The target is a four-helix bundle copper-binding protein from Paraburkholderia, or possibly one domain of it.

Target sequence: MNDADRCIEALDKCARACENCASACIAEGALPEMEKCIRLDLDCASLCRFTSAALARDTEFMRDFCDLCARICDSCADECGRHPPAHCQACSDACRACAEACRAL

Starting nanobody, numbered sequentially along the chain: QVQLQESGGGLVQAGGSLRLSCAASGRTISNYIIGWFRQAPGKEREFVAAIDVPSGYTNYADSVKGRFTISRDNAKNTVYLQMNSLKPEDTAVYYCAAFDVSAALAGIEYWGQGTQVTVSS

In silico complex, binder last:
């Protein structure tokens, strides 16, 4: 598996984990503290899906999109990692792995 | 669907400042990545700065970090590039581009016509 394929896999996993986390947070009752987590989850998932598709098309902007994605993924990982629920921790781990994969590309 | 118009280019002395505008029409920019790219004569186009409008997150080319700032004004459907401490090597035609985040699989890009920035020593 080449670096682009690894990055696509990490991006797809991150997007799914972020969507799952946002949905779970909403189902558990959003608090002001969880609102930031939910917004970052949704923004991160959206950008990860966009970037995954762009890499699959062999976009000429590969580095530019990945750098942008890595920034939001790091922030999402930091925010989700502050919260105990298992879905938040899983999202944090997926976002961190995704940011590392985006930077390594 | 989205039409982009750059403005704010011109001639400025080294050390000076300019603010470029990328005015969008046809659609709101709320679901787009907006980027600035530049191309000097005889050189390949290079990335300058981008903003993911939904989240507000930005990134910059190393050559402009600390000097350039990208920002958005949703009410005016416009993205700005504030260029400070300009150097002769910043001389180029500057283009804005919009990438539709909500239609990721379509790979749709919109480009403006460009605005000339010339930095004299």
């Amino acid at each position: 598996m080449n670096d682009a394929d690894r990055c696509i896999e990490a991006l797809d996993k991150c997007a799914r984990a972020c969507e799952n986390c946002a949905s779970a947070c909403i189902a558990e009752g959003a608090l002001p503290e969880m609102e930031k987590c939910i917004r970052l989850d949704l923004d991160c998932a959206s950008l990860c899906r966009f970037t995954s598709a762009a890499l699959a098309r062999d976009t000429e902007f590969m580095r530019d999109f990945c750098d942008l994605c890595a920034r939001i993924c790091d922030s999402c990982a930091d925010e989700c990692g502050r919260h105990p629920p298992a879905h938040c921790q899983a999202c944090s781990d997926a976002c961190r792995a995704c940011a590392e994969a985006c930077r390594a590309l | 669907q989205v039409q982009l118009q750059e403005s704010g280019g011109g001639l400025v002395q080294a050390g000076g400042s300019l603010r470029l505008s990328c005015a969008a029409s046809g659609r709101t920019i709320s679901n787009y990545i907006i980027g600035w790219f530049r191309q000097a004569p005889g050189k390949e186009r290079e990335f300058v700065a981008a903003i993911d409008v939904p989240s507000g997150y930005t990134n910059y080319a190393d050559s402009v970090k600390g000097r350039f700032t990208i920002s958005r004004d949703n009410a005016k459907n416009t993205v700005y590039l504030q260029m400070n401490s300009l150097k002769p090597e910043d001389t180029a035609v500057y283009y804005c581009a919009a990438f539709d985040v909500s239609a990721a699989l379509a790979g749709i890009e919109y480009w403006g016509q460009g605005t000339q920035v010339t930095v004299s020593s």

None of these binders has been made or tested, so all structures and binding effects are predictions.

## Round 1: Positions 54 and 104

Problem: What does Pro54Arg + Ala104Ser, spanning CDR2 and CDR3, do to the starting nanobody?

Solution: The pair is predicted to be strongly deleterious. Pro54 only grazes the target's Asp43 and Ala104 has no consistent partner, yet the variant has no reliable binding pose. These sparse contacts do not explain the loss, and neither substitution can be singled out. The starting sequence remains the working design.

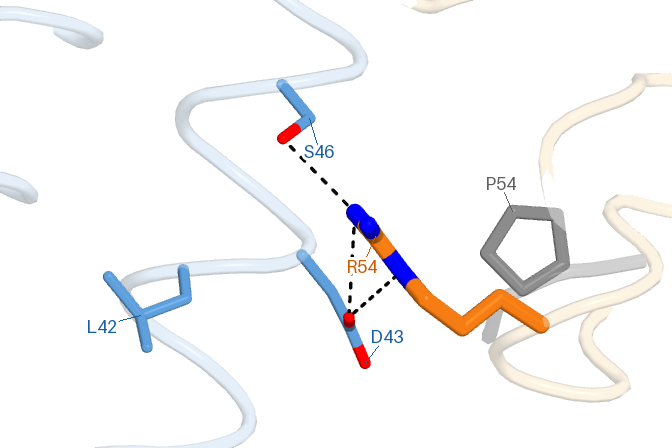
Pro54Arg near the target's Leu42, Asp43 and Ser46, with the old side chain in gray, the new one in orange and target residues in blue. Each close-up shows one of several predicted models, with close polar atoms joined by dashes; some don't hold up in repeat predictions, and the text doesn't count them.

## Round 2: Position 107

Problem: How does CDR3 respond to Gly107Ala?

Solution: The variant is expected to be a much weaker binder and is dropped. Gly107 brushes the target's Arg57, and with alanine the complex can no longer be modelled with confidence. Glycine adopts backbone angles that other residues find difficult, so the loop's shape may depend on it.

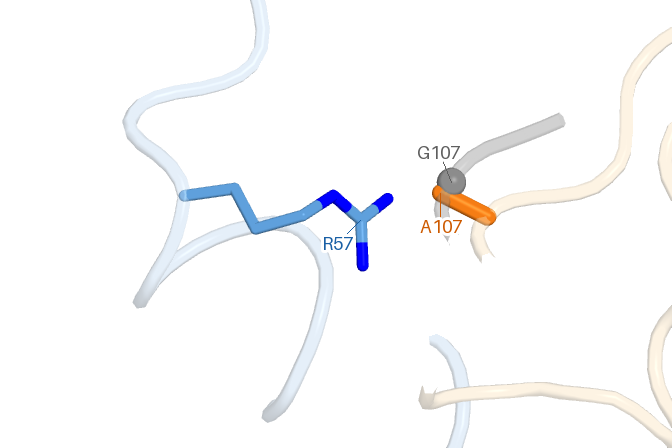
Gly107Ala beside the target's Arg57.

## Round 3: Positions 58 and 107

Problem: What happens with Thr58Lys in CDR2 + Gly107Asn in CDR3?

Solution: A strongly deleterious effect is predicted, and the pair is discarded. Thr58 makes a backbone hydrogen bond to the target's Arg71 and Gly107 lies near its Arg57, but the variant has no dependable pose. The result fits a need for glycine at 107, although Lys58 could also be responsible.

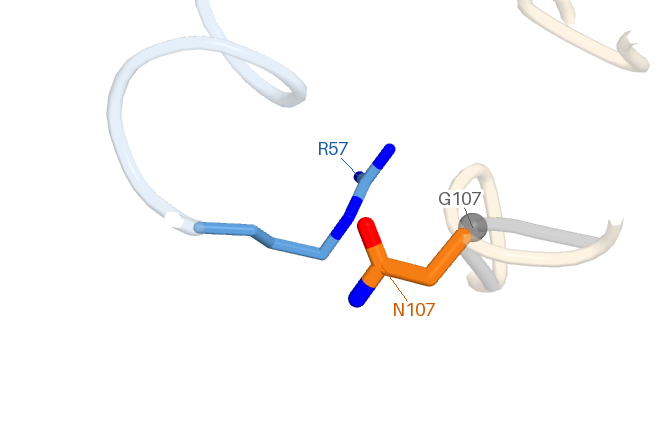
Gly107Asn near the target's Arg57, with the variant laid onto the earlier design's pose.

## Round 4: Position 52

Problem: What is the effect of Asp52Phe in CDR2?

Solution: It is predicted to be beneficial and enters the working design. Asp52 holds a charge against the target's Leu47 and Leu68. Phe52 keeps Leu47 and trades Leu68 for the target's Asp43 and Ile72, while the binder's Ser55 gains a hydrogen bond to Asp43. A nonpolar ring probably suits this greasy patch better than a carboxylate, which is costly to strip of water and could be repelled by Asp43.

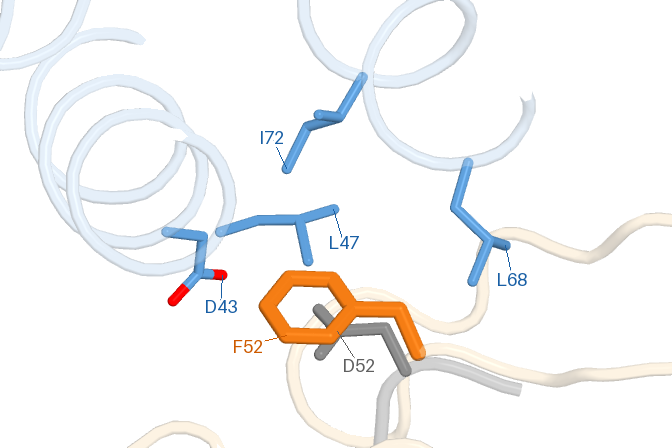
Asp52Phe among the target's Asp43, Leu47, Leu68 and Ile72.

## Round 5: Position 57

Problem: With Phe52 in place, how does Tyr57Ile in CDR2 fare?

Solution: This variant is expected to be a stronger binder and becomes the working design. Tyr57 rests against the target's Arg71, Ile72 and Ser75, hydrogen bonding to the serine. Ile57 keeps only Arg71 and Ile72. The binder also loses Ser55's hydrogen bond to Asp43 and Asn59's contact with the target's Asp67.

Lost contacts do not explain a gain. A compact nonpolar side chain may simply fit better against Ile72 and the hydrocarbon stem of Arg71.

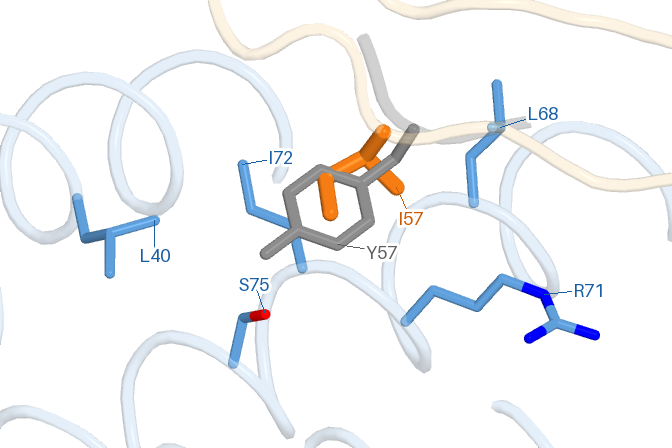
Tyr57Ile with the target's Leu40, Leu68, Arg71, Ile72 and Ser75.

## Round 6: Position 33

Problem: What does Ile33Phe do in CDR1?

Solution: The prediction is strongly deleterious, so Ile33 stays. Both side chains touch the target's Leu47, Phe50, Phe65 and Leu68. The variant even adds contacts, from the binder's Asn59 to Asp67 and from its Phe99 to Phe50. The contacts do not account for the decline, though a rigid ring may be too bulky for a site that isoleucine already fills.

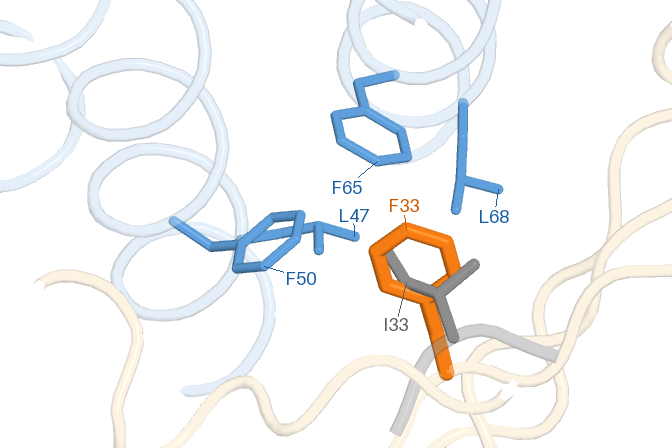
Ile33Phe amid the target's Leu47, Phe50, Phe65 and Leu68.

## Round 7: Position 99

Problem: Does the hydroxyl added by Phe99Tyr in CDR3 matter?

Solution: The substitution is predicted to be neutral and is not kept. Phe99 meets the target's Phe61 and Phe65, whereas Tyr99 meets Phe50 and Phe65. The binder's Phe47 picks up Phe61, and its Asn59 hydrogen bonds to the backbone of the target's Asp64. Meanwhile, the binder's Ser55, Val101 and Trp111 lose touch with Asp43, Ser46 and Phe61, respectively. The gains and losses seem to cancel.

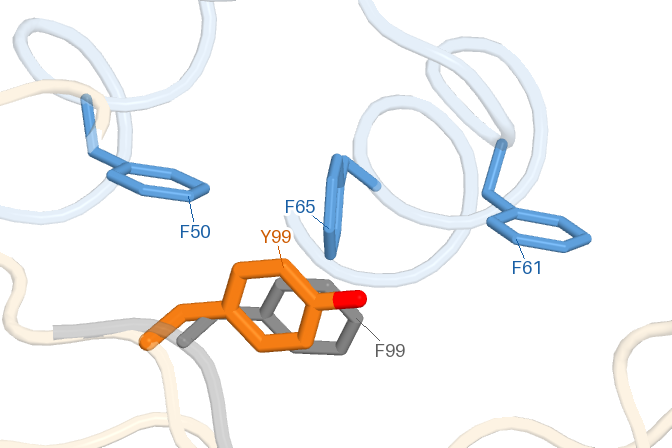
Phe99Tyr beside the target's Phe50, Phe61 and Phe65.

## Round 8: Positions 54 and 99

Problem: What comes of Pro54Ala in CDR2 + Phe99Trp in CDR3?

Solution: The pair is predicted to be beneficial, and both join the working design. Ala54, like proline, only skims the target's Asp43. Trp99 keeps the target's Phe61 and Phe65 and adds Phe50. The binder's Phe37 also reaches the target's Asp64, and its Ile57 reaches Leu68. Tryptophan's broad ring plausibly helps by spanning the aromatic cluster, but its effect cannot be separated from that of Ala54.

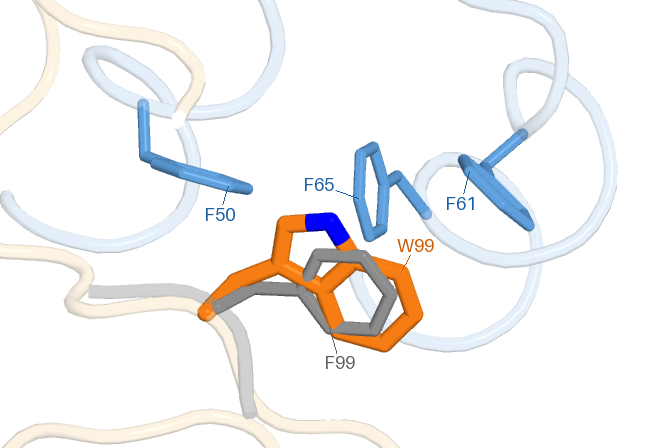
Phe99Trp with the target's Phe50, Phe61 and Phe65.

## Round 9: Position 99

Problem: How does Trp99Leu compare with the working design?

Solution: It is predicted to be neutral, and Trp99 is retained. Leu99 holds the target's Phe50 and Phe65 but loses Phe61, and the nanobody shifts. Its Ile33 leaves Phe50, Phe65 and Leu68. In the framework, Arg45 forms a salt bridge with the target's Asp64, and Phe47 settles against Leu68 and Arg71. These new contacts may compensate, so an aromatic ring at 99 does not appear essential.

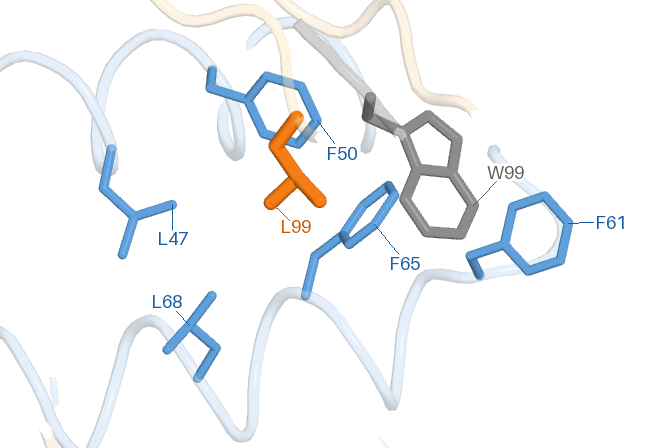
Trp99Leu with the target's Leu47, Phe50, Phe61, Phe65 and Leu68.

## Round 10: Position 105

Problem: What follows when Leu105Gly removes a CDR3 side chain?

Solution: Predicted binding is essentially unchanged, and the working design keeps Leu105. Neither residue makes lasting contact with the target, which suggests that the leucine contributes little to the interface.

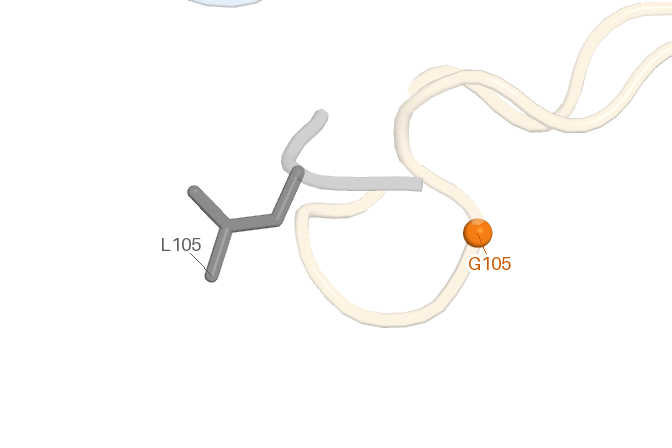
Leu105Gly, with the old binder laid onto the new pose and no target residue close enough to draw.

## Round 11: Positions 57 and 99

Problem: What if Ile57Tyr + Trp99Phe restores two starting residues?

Solution: The variant is expected to be a weaker binder and is set aside. Tyr57 keeps the target's Ile72, touches Leu40 and hydrogen bonds to Ser75, but gives up Leu68 and Arg71. Phe99 keeps the target's Phe50 and Phe65 and swaps Phe61 for Leu68. The pose shifts, with the same framework gains and Ile33 losses as in round 9. The outcome agrees with the earlier preference for Ile57, though either substitution could contribute.

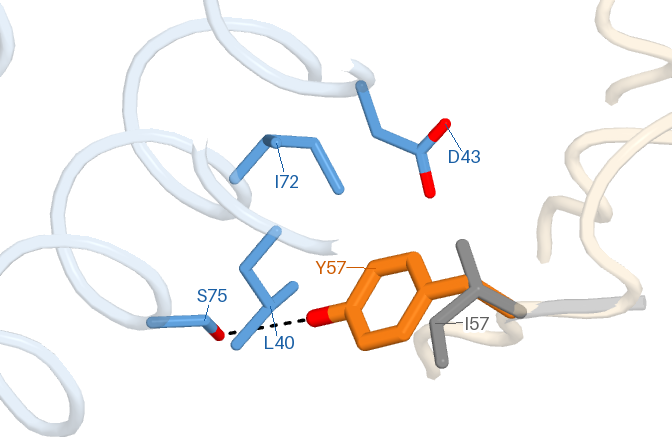
Ile57Tyr with the target's Leu40, Asp43, Ile72 and Ser75, the old binder laid onto the new pose.

## Round 12: Position 100

Problem: How does Asp100Trp affect this stretch of CDR3?

Solution: It is predicted to be deleterious, so Asp100 stays. Both residues make only glancing contact with the target's Phe50, leaving the decline unexplained at the interface. Aspartate may help shape the loop, or tryptophan may crowd it.

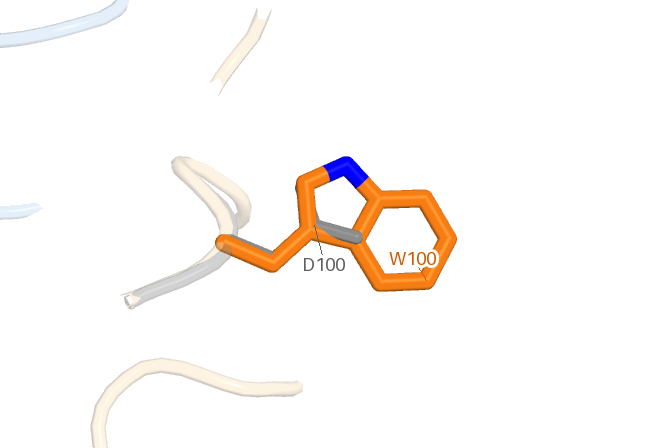
Asp100Trp, with no target residue close enough to draw.

## Round 13: Position 50

Problem: What difference does Ala50Thr make in CDR2?

Solution: The predicted effect is neutral, and the substitution is not adopted. The binder's Ala50 hardly reaches the target's Leu68, while Thr50 sits against it. The closer fit may be offset by placing a hydroxyl next to a nonpolar surface.

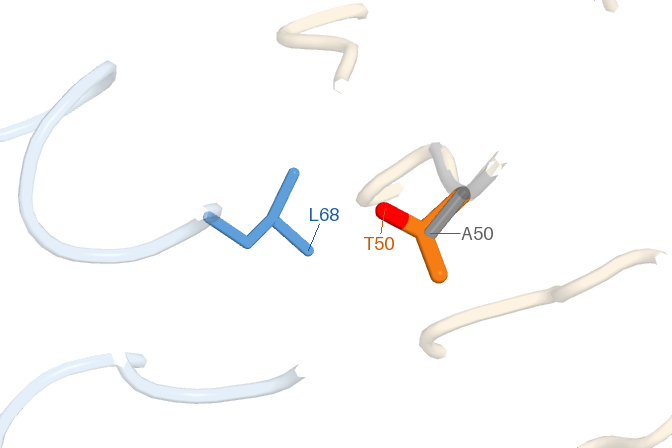
Ala50Thr next to the target's Leu68.

## Round 14: Position 105

Problem: Does side-chain branching matter in the CDR3 substitution Leu105Ile?

Solution: This change is predicted to be neutral, leaving the working design as it is. Like leucine, Ile105 has no steady target partner. The target's Leu68 gains contact with the binder's Ala50 and loses it with Ile57. Taken with the glycine variant, this suggests a tolerant position.

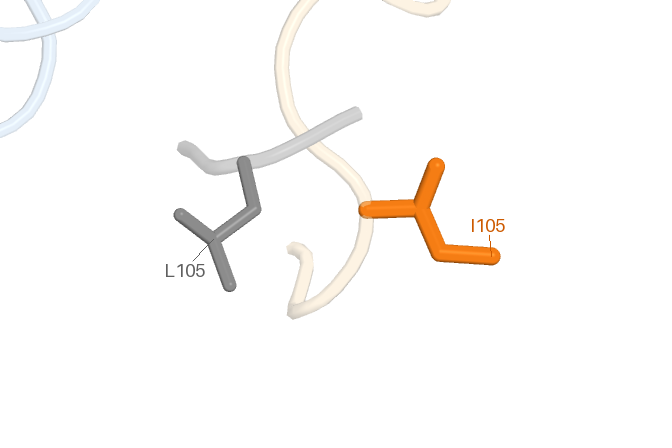
Leu105Ile, with the old binder laid onto the new pose and no target residue near enough to show.

## Round 15: Positions 99 and 105

Problem: What is the result of Trp99Val + Leu105Trp, both in CDR3?

Solution: A much weaker binder is expected, and neither substitution is kept. Val99 retains the target's Phe50 but loses Phe61 and Phe65, and Trp105, like leucine, finds no stable partner. The pose shifts as in round 9, again pulling the binder's Ile33 off most of its contacts. Valine may be too short to cover the aromatic cluster, but the bulky Trp105 could also disturb the loop.

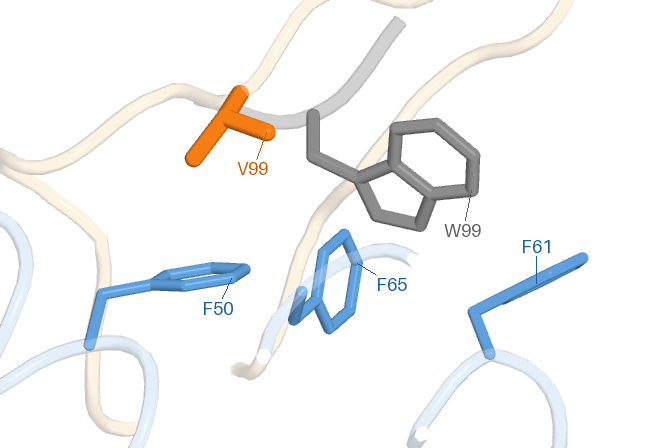
Trp99Val with the target's Phe50, Phe61 and Phe65.

## Round 16: Position 101

Problem: What happens when Val101Gly removes a different CDR3 side chain?

Solution: The substitution is predicted to be strongly deleterious, so Val101 stays. Valine nestles against the target's Ser46, Leu47 and Phe50, whereas glycine loses Leu47 and only brushes the other two. Removing the side chain probably leaves a gap in the hydrophobic interface and may loosen the loop.

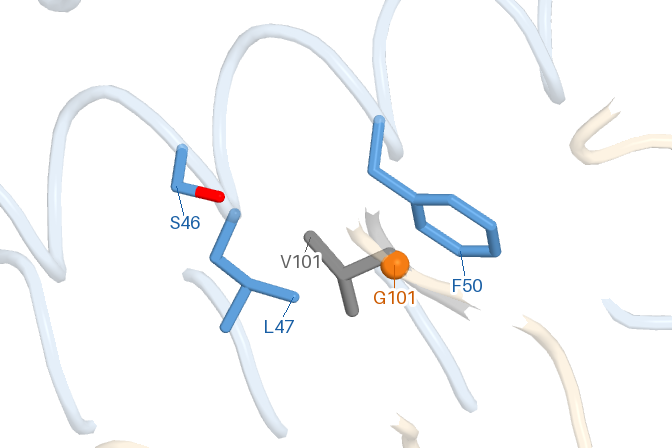
Val101Gly beside the target's Ser46, Leu47 and Phe50.

## What the target wants

The best design comes from round 8 and carries Asp52Phe + Pro54Ala + Tyr57Ile + Phe99Trp. It is expected to be a much stronger binder than the starting nanobody, and its interface is modelled with confidence.

Final sequence: QVQLQESGGGLVQAGGSLRLSCAASGRTISNYIIGWFRQAPGKEREFVAAIFVASGITNYADSVKGRFTISRDNAKNTVYLQMNSLKPEDTAVYYCAAWDVSAALAGIEYWGQGTQVTVSS

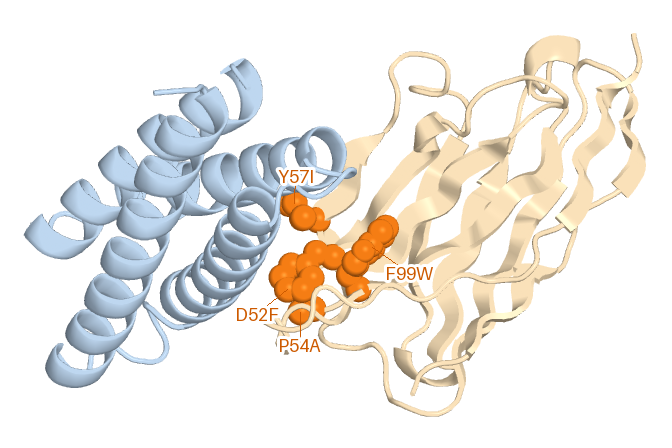
The final complex, with the target in pale blue, the binder in pale orange and the side chains that differ from the start as orange spheres.

The predictions favor well-fitted nonpolar side chains over the target's Leu47, Phe50, Phe61, Phe65, Leu68 and Ile72. On the binder, that means isoleucine at 33 and valine at 101 in the middle of the patch, phenylalanine at 52 against Leu47 and Ile72, and a compact isoleucine at 57. Position 99 appears to suit a sizeable hydrophobic residue facing the target's phenylalanines. Tryptophan, introduced alongside Ala54, spans them, while leucine does about as well in a shifted pose.

The binder's Phe37, Phe47 and Trp111 extend the interface over the target's Phe61 and Asp64. Polar links include a salt bridge from Arg45 to the target's Glu60, and backbone hydrogen bonds from Thr58 to Arg71 and from Ala104 to Arg57. The binder's Glu109 also touches Phe61, but sits near the like-charged Glu60.

The predictions argue against aspartate at binder position 52, phenylalanine at 33, glycine at 101 and tryptophan at 100. They favor keeping Gly107, despite its slight contact, and allow some variation at 50 and 105. Overall, they favor side chains that fit this hydrophobic face over extra bulk or extra contacts alone.